# Design review: a minibinder for the prophage Qin NU1-like protein

The target was the prophage Qin DNA packaging protein NU1-like protein, from Enterobacteriaceae.

Target sequence: MCLMAIAKTTYEEKLLIARWELTAEQAVTQQLKNEVSKGKLIDTGFCIFALSKLAMALSSTLDSIPLSMQRQFPDLTPRHLDHLKTLIAKGANQCARAGDKLPDLLDEYIRATTE

Starting binder sequence: MSEIERTYREALSRAERLARENGDEESLRRIRELRKEAEEAFEKGPNGPEAALAAARMILLYMAVKLKHQ

Predicted starting complex, target first:
């Protein structure tokens, strides 16, 4: 019953500790996955992907407005159509400017929910 | 690469190309400023809230550039 038997026992204790730590991390990971399934956590990647698709659909729809107006009213001048395009572009720019404020809104929200 | 980062990079690429094609220096300046903020946000965590907001901002900026040059 030599030093090799003692060393093997110590090695087995280290393996048990490592297995316990891995199991604890797996349990935390599973709890987070369960919370996503219950709808408590939202996948932000999907939200950004969906926002991208909505922005493309909206811009396609807005692009069609000057063309639709020209078809319905053939007498519209290029100056009238350019003004319409300018109004549409101003609206989109206002959305982008509002988006620039989102980091400040995030900070405000975090402060309000951690007080 | 995360979906947040992929979507951000696609919006950035589209916005830059369109601004350059039209000689739109104001939009190029806005894109560069947002890119610098986004890089700091992604350093904090590529799946964090700051990175997600940076991606959302670039999507909105791309839409604005696109409609400006329709």
């Amino acid at each position: 019953m030599c030093l090799m038997a003692i060393a093997k026992t110590t090695y087995e204790e280290k393996l048990l500790i490592a297995r316990w730590e891995l199991t604890a991390e797996q349990a935390v990971t599973q709890q987070l996955k369960n919370e996503v399934s219950k709808g408590k956590l939202i996948d932000t990647g999907f939200c950004i992907f969906a926002l991208s698709k909505l922005a493309m659909a909206l811009s396609s729809t807005l692009d069609s407005i000057p063309l639709s107006m020209q078809r319905q009213f053939p007498d519209l001048t290029p100056r009238h159509l350019d003004h319409l395009k300018t109004l549409i572009a101003k609206g989109a720019n206002q959305c982008a400017r509002a988006g620039d404020k989102l980091p400040d809104l995030l900070d405000e929200y975090i402060r309000a929910t951690t007080e | 690469m995360s979906e947040i980062e992929r979507t951000y990079r696609e919006a950035l690429s589209r916005a830059e190309r369109l601004a350059r094609e039209n000689g739109d220096e104001e939009s190029l300046r806005r894109i560069r400023e947002l890119r610098k903020e986004a890089e700091e946000a992604f350093e904090k965590g590529p799946n964090g809230p700051e990175a997600a907001l940076a991606a959302a901002r670039m999507i909105l900026l791309y839409m604005a550039v696109k409609l400006k040059h329709q």

All structures and binding effects reported here were predicted; none were measured.

## 1. A56L/R57K

On binder helix 3, A56 grazed target I48 and L51, while R57 lay against target G99, D100 and P103, forming a salt bridge with D100. Here is what A56L/R57K did: it sharply lowered predicted affinity. No reliable complex emerged, so the starting design remained the reference. Leucine may have crowded the interface, or the shorter lysine may have reached D100 poorly.

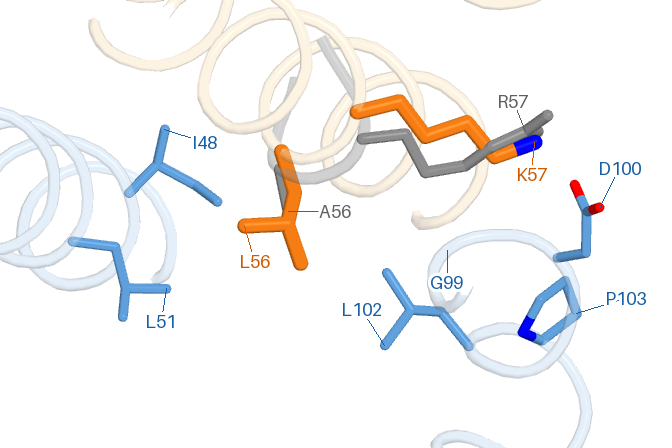
A56L/R57K near target I48, L51, D100 and P103, with old side chains gray, new ones orange and target residues blue. Throughout, dashed lines are the polar contacts of just the one model drawn; the text goes by what most predictions agree on, which may be fewer bonds.

## 2. I4M/M63T

Binder I4, on helix 1, touched target T44; M63, on helix 3, touched target A55 and S59. In mutant I4M/M63T, predicted binding was greatly diminished. T63 hydrogen-bonded to target S59, but the binder shifted, M4 only brushed target F49, and binder E3 and T7 lost their contacts. The new polar bond probably could not replace the lost packing.

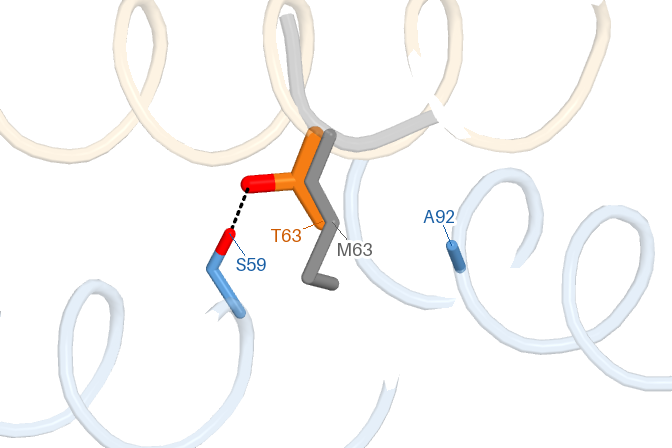
M63T near target S59 and A92, with the old binder overlaid on the new pose.

## 3. R30W/Q70S

Binder R30, on helix 2, hydrogen-bonded to target N93 and rested against target R97; the binder's terminal Q70 touched target K85. Introducing R30W/Q70S lowered predicted binding substantially. The binder could not be placed with confidence. Losing the bond to N93 was a plausible cause, though Q70S may have contributed.

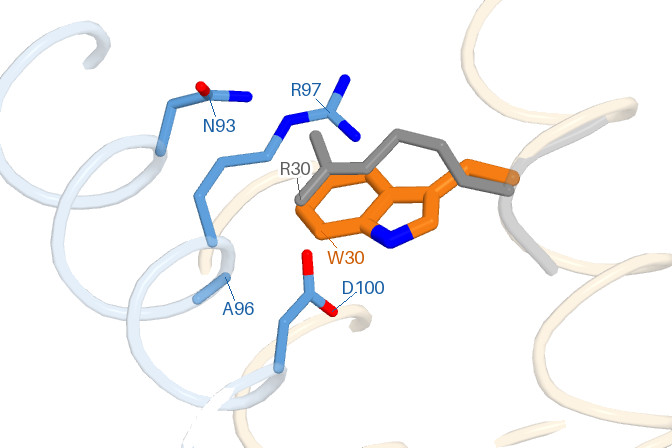
R30W near target N93, A96, R97 and D100.

## 4. R30A

Besides bonding to target N93, binder R30 held its positive charge close to that of target R97. The predicted affinity class for R30A was severely compromised. Again, no dependable pose was found. This single mutation suggested that arginine's hydrogen bond and packing outweighed any charge repulsion.

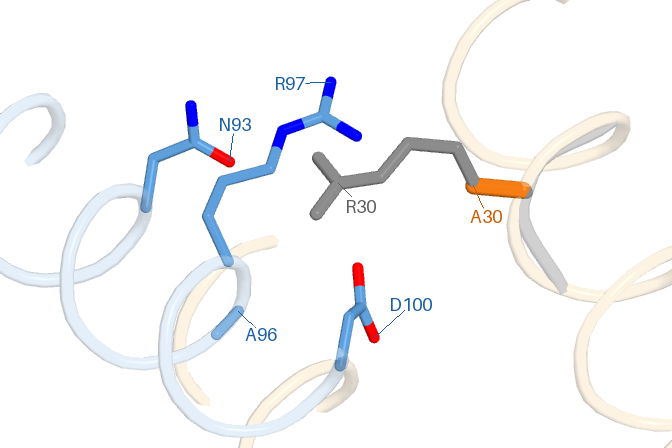
R30A overlaid on the reference pose, near target N93 and R97.

## 5. A52S

Binder A52, early in helix 3, sat against target I48. A52S rendered the binder less potent in predicted binding. Serine kept no stable target contact, the pose moved, and helix 1 lost contacts with target T44, G45 and F49. A hydroxyl probably suited this nonpolar patch poorly.

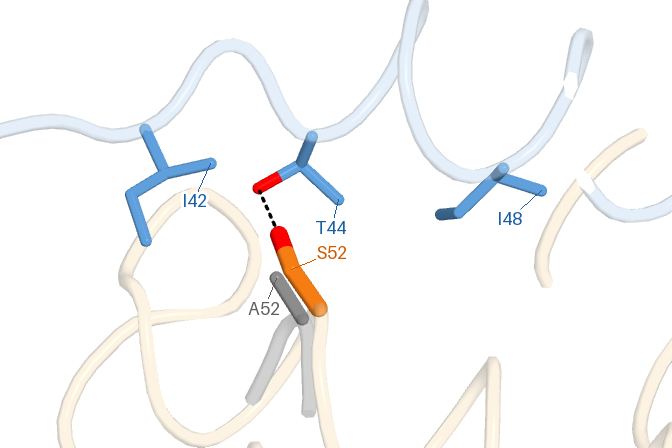
A52S near target I42, T44 and I48.

## 6. K66G/K68R

Late in helix 3, binder K66 hydrogen-bonded to target S59 and formed a salt bridge with target D63; binder K68 skimmed target A89. Here is what K66G/K68R did: it cut predicted affinity steeply. No credible complex was obtained. Glycine removed the side chain behind both polar contacts and may have loosened the helix, although its effect was not separated from K68R.

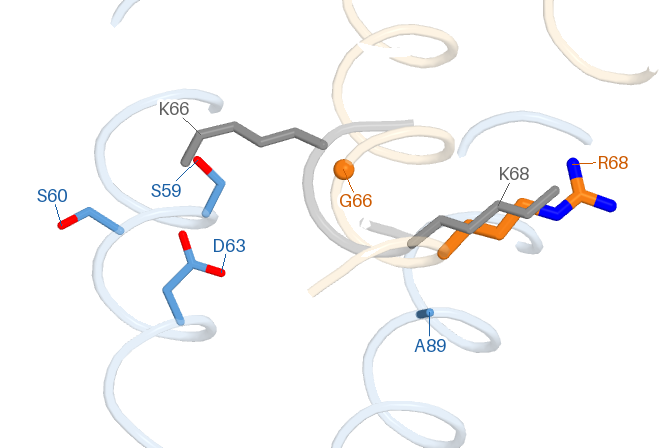
K66G/K68R overlaid on the reference pose, near target S59, D63 and A89.

## 7. Y62S/L67F

On helix 3, binder Y62 had no lasting target contact, while L67 nestled among target S59, L62, I88 and A92. In mutant Y62S/L67F, predicted binding was enhanced, and it became the reference. F67 kept leucine's partners and added target D63 and A89; binder S62 made no stable contact. Helix 1 also rearranged, bringing binder I4 and Y8 onto target I48. The ring probably filled the space between the target helices better, though this pair alone could not assign credit.

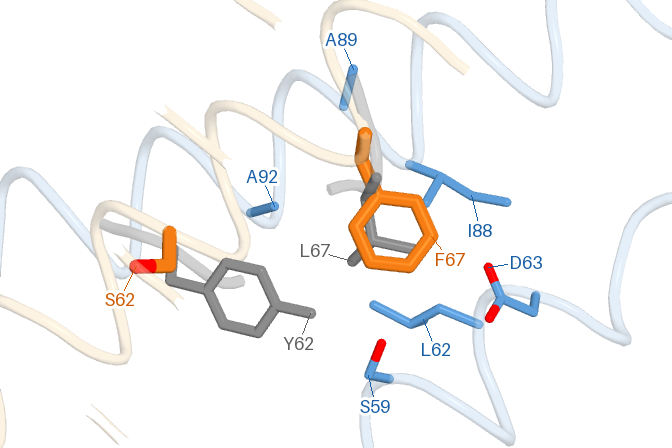
Y62S/L67F with target S59, L62, D63, I88, A89 and A92.

## 8. T7I

In the new reference, binder T7 on helix 1 only brushed target S52. Introducing T7I raised predicted binding, and the mutation was carried forward. I7 packed against target I48 and F49, while binder I4 traded target F49 for T44 and G45. Isoleucine kept threonine's branched shape without the hydroxyl, which likely suited these hydrophobic partners.

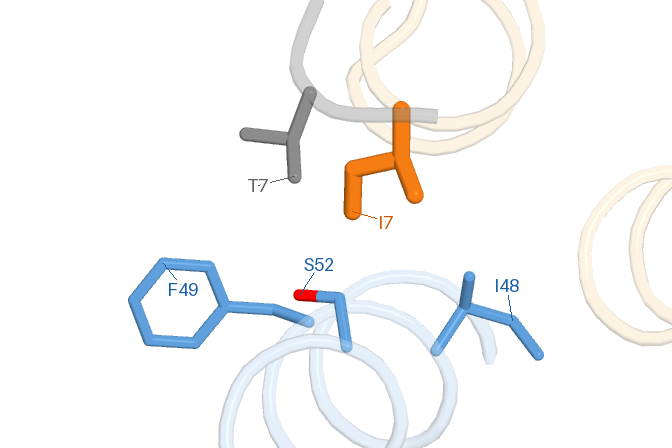
T7I near target I48, F49 and S52, with the old binder overlaid on the new pose.

## 9. M63W

Binder M63 lay against target A55, L58 and S59. The predicted affinity class for M63W was compromised. Tryptophan lost target A55 but reached target L62, A92 and C95. The broader contacts did not explain the decline; perhaps the rigid ring fitted less comfortably than flexible methionine.

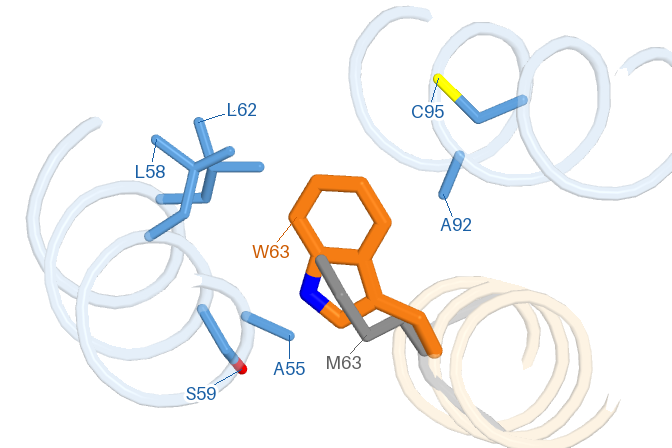
M63W among target A55, L58, S59, L62, A92 and C95.

## 10. E3W/P49W

Binder E3, on helix 1, grazed target G45 and F49; P49, at the start of helix 3, touched target L106. E3W/P49W rendered the binder far less potent in predicted binding. W49 still met L106, but W3 found no steady partner, and binder I4 and I7 lost packing against target T44, I48 and F49. Either bulky ring may have unseated helix 1.

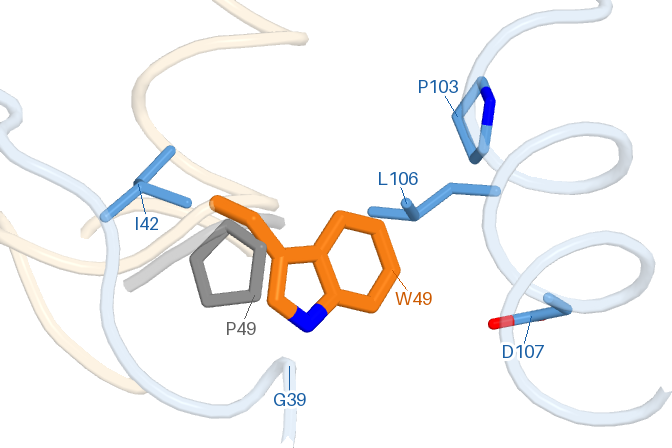
P49W near target I42, P103 and L106.

## 11. L61I/F67L

Binder L61, on helix 3, scarcely reached target A96, while F67 occupied the pocket around target L62, I88 and A92. Here is what L61I/F67L did: it greatly reduced predicted affinity. No trustworthy pose remained. Loss of the ring was a likely cause, though isoleucine's lower helix preference could also have mattered.

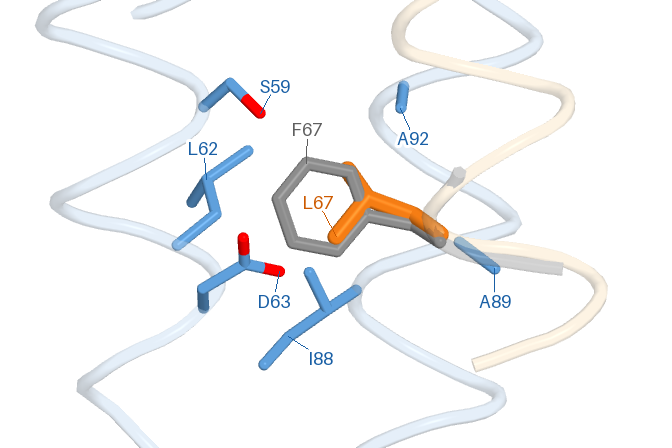
F67L near target L62, I88, A89 and A92.

## 12. I59S/L60S

Midway along helix 3, binder I59 touched target S52, and L60 touched target C95 and A96. In mutant I59S/L60S, predicted binding was strongly diminished. Binder S59 only skimmed target S52 and A55, and binder S60 retained just A96. Helix 1 contacts changed, including a new salt bridge from binder E3 to target K53. The small polar side chains probably left the interface's centre underpacked.

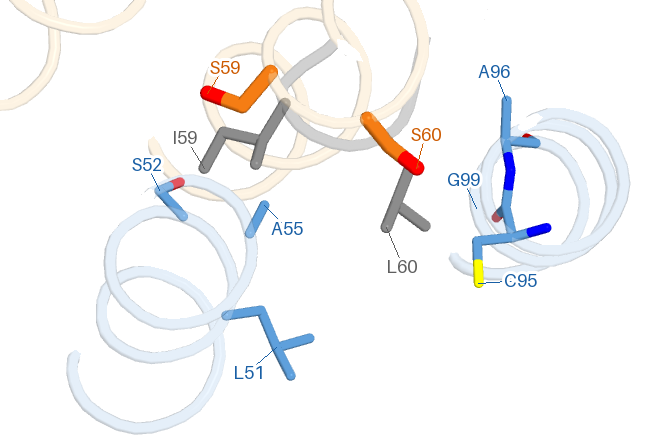
I59S/L60S near target S52, A55, C95 and A96.

## 13. I59M/K66Y

Binder I59 rested on target S52, while K66 bonded to target S59 and D63. Introducing I59M/K66Y lowered predicted binding markedly. M59 moved to target A55, Y66 packed against and hydrogen-bonded to target D63, and helix 1 lost contacts with target T44, G45 and I48. Neutral tyrosine could not preserve the salt bridge, which may explain part of the drop.

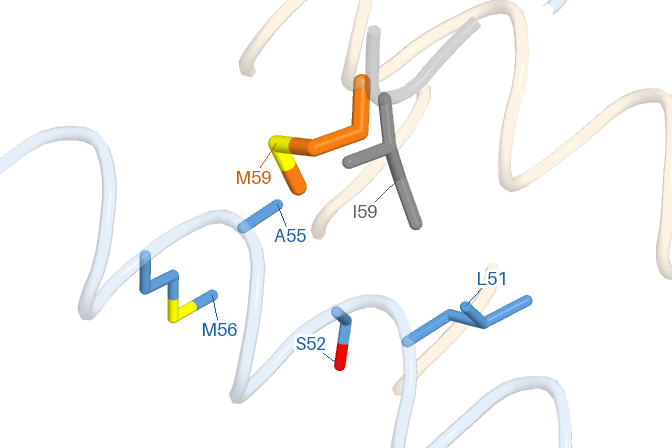
I59M near target L51, S52, A55 and M56.

## 14. F67L

Binder F67 spanned target S59, L62 and D63 on one helix and I88, A89 and A92 on another. The predicted affinity class for F67L was severely compromised. Leucine lost target S59 and A89, and binder A64 moved from target N93 to A92. This isolated reversal supported the ring's fuller packing as the source of the gain in mutant 7.

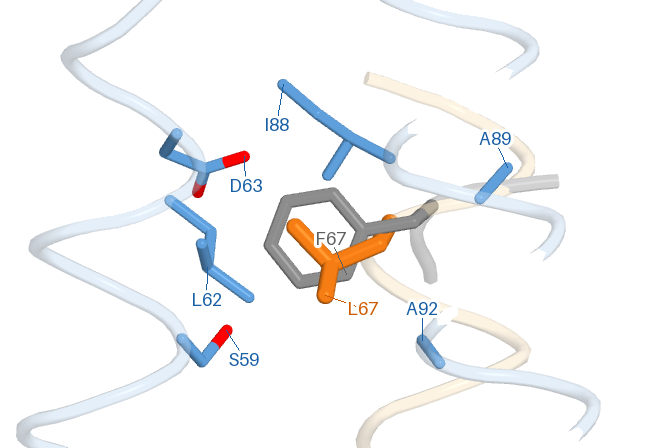
F67L among target S59, L62, D63, I88, A89 and A92.

## 15. L53I/L60F

On helix 3, binder L53 touched target L102 and L106, and L60 touched target C95 and A96. L53I/L60F rendered the binder more potent in predicted binding, and this mutant became the reference. Both positions kept their partners, with I53 adding target P103 and F60 adding target L51. Binder I7 also gained target S52. Fuller hydrophobic packing probably helped, but neither mutation was tested alone.

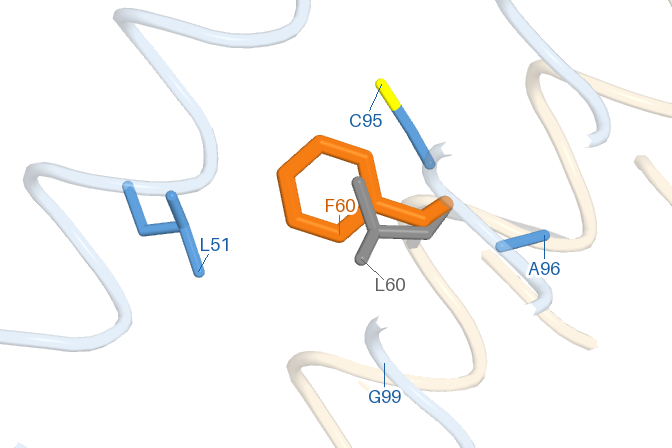
L60F near target L51, C95, A96 and G99.

## 16. I53F/L61M

Binder I53 sat against target L102, P103 and L106, while L61 grazed target A96. Here is what I53F/L61M did: it sharply lowered predicted affinity. Both new residues kept those contacts, but binder I7, E50 and R57 lost their packing against target S52, L106 and P103, respectively. The larger F53 may have pushed its neighbours away, though M61 could have contributed.

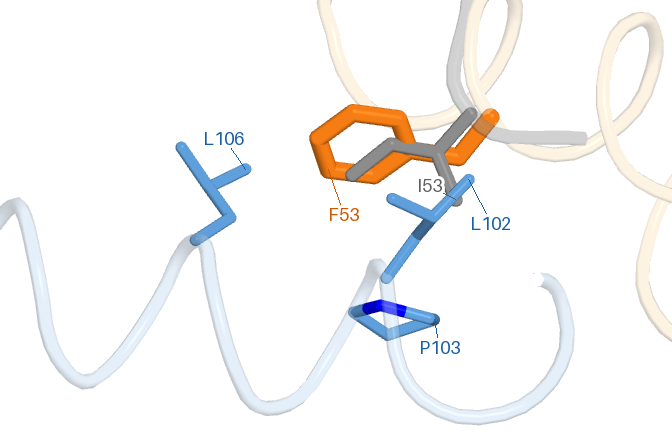
I53F near target L102, P103 and L106.

## 17. E50K

Binder E50, early in helix 3, leaned on target L106. In mutant E50K, predicted binding was diminished, and the reference stood. K50 hardly reached L106, and binder I4 and I7 lost contacts with target T44, I48 and F49. The charge reversal may have altered how the binder sat, but the contacts did not reveal why.

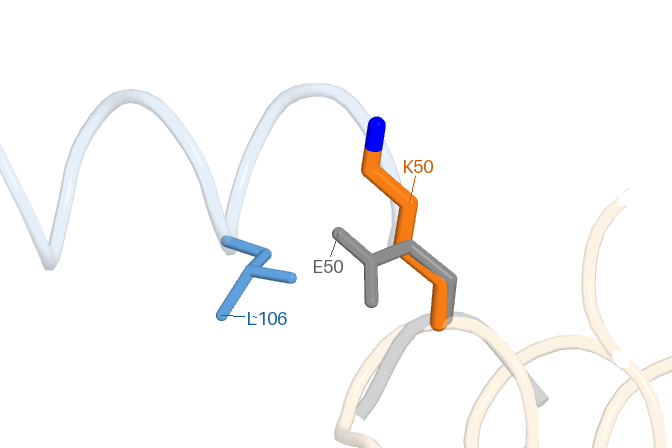
E50K beside target L106.

## The resulting design

The best design was mutant 15, carrying T7I/L53I/L60F/Y62S/L67F. Its predicted binding was far better than that of the starting design, and its interface was modelled with confidence.

Final binder sequence: MSEIERIYREALSRAERLARENGDEESLRRIRELRKEAEEAFEKGPNGPEAAIAAARMIFLSMAVKFKHQ

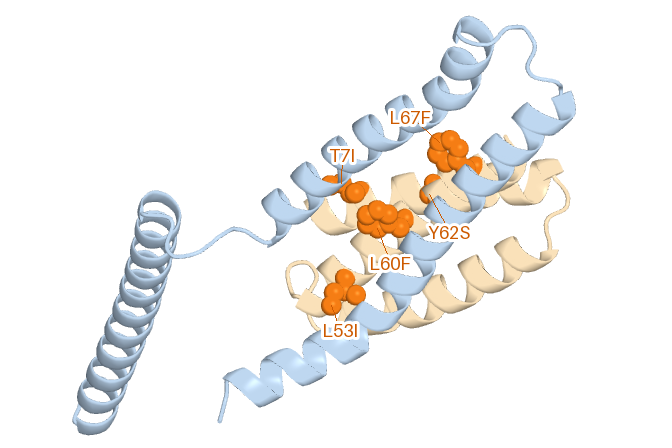
The final complex, with the target pale blue, the binder pale orange and side chains that differ from the start as orange spheres.

## What this target wants from a binder

The predictions favored a hydrophobic face on binder helix 3, bridging the target helices. The clearest case was phenylalanine at binder position 67, beside target L62, I88 and A92. Binder I53 and F60 were favored as a pair, and methionine was preferred to tryptophan at 63. On helix 1, isoleucine at 7 suited target I48 and F49.

The favored designs also kept their polar links: binder R30 to target N93, R57 to target D100, and K66 to target S59 and D63. Of these, only R30 was tested alone.

The predictions disfavored small polar residues at binder positions 52, 59, 60 and 63, large aromatics at 3, 49 and 53, and lysine at 50. Except for A52S and E50K, those warnings rested on paired mutations. Added contacts were not enough: a salt bridge from binder E26 to target R97 appeared in several mutants with weaker predicted binding, each of which had lost helix 1 contacts. The predictions favored adding bulk only where it fitted and left helix 1 seated.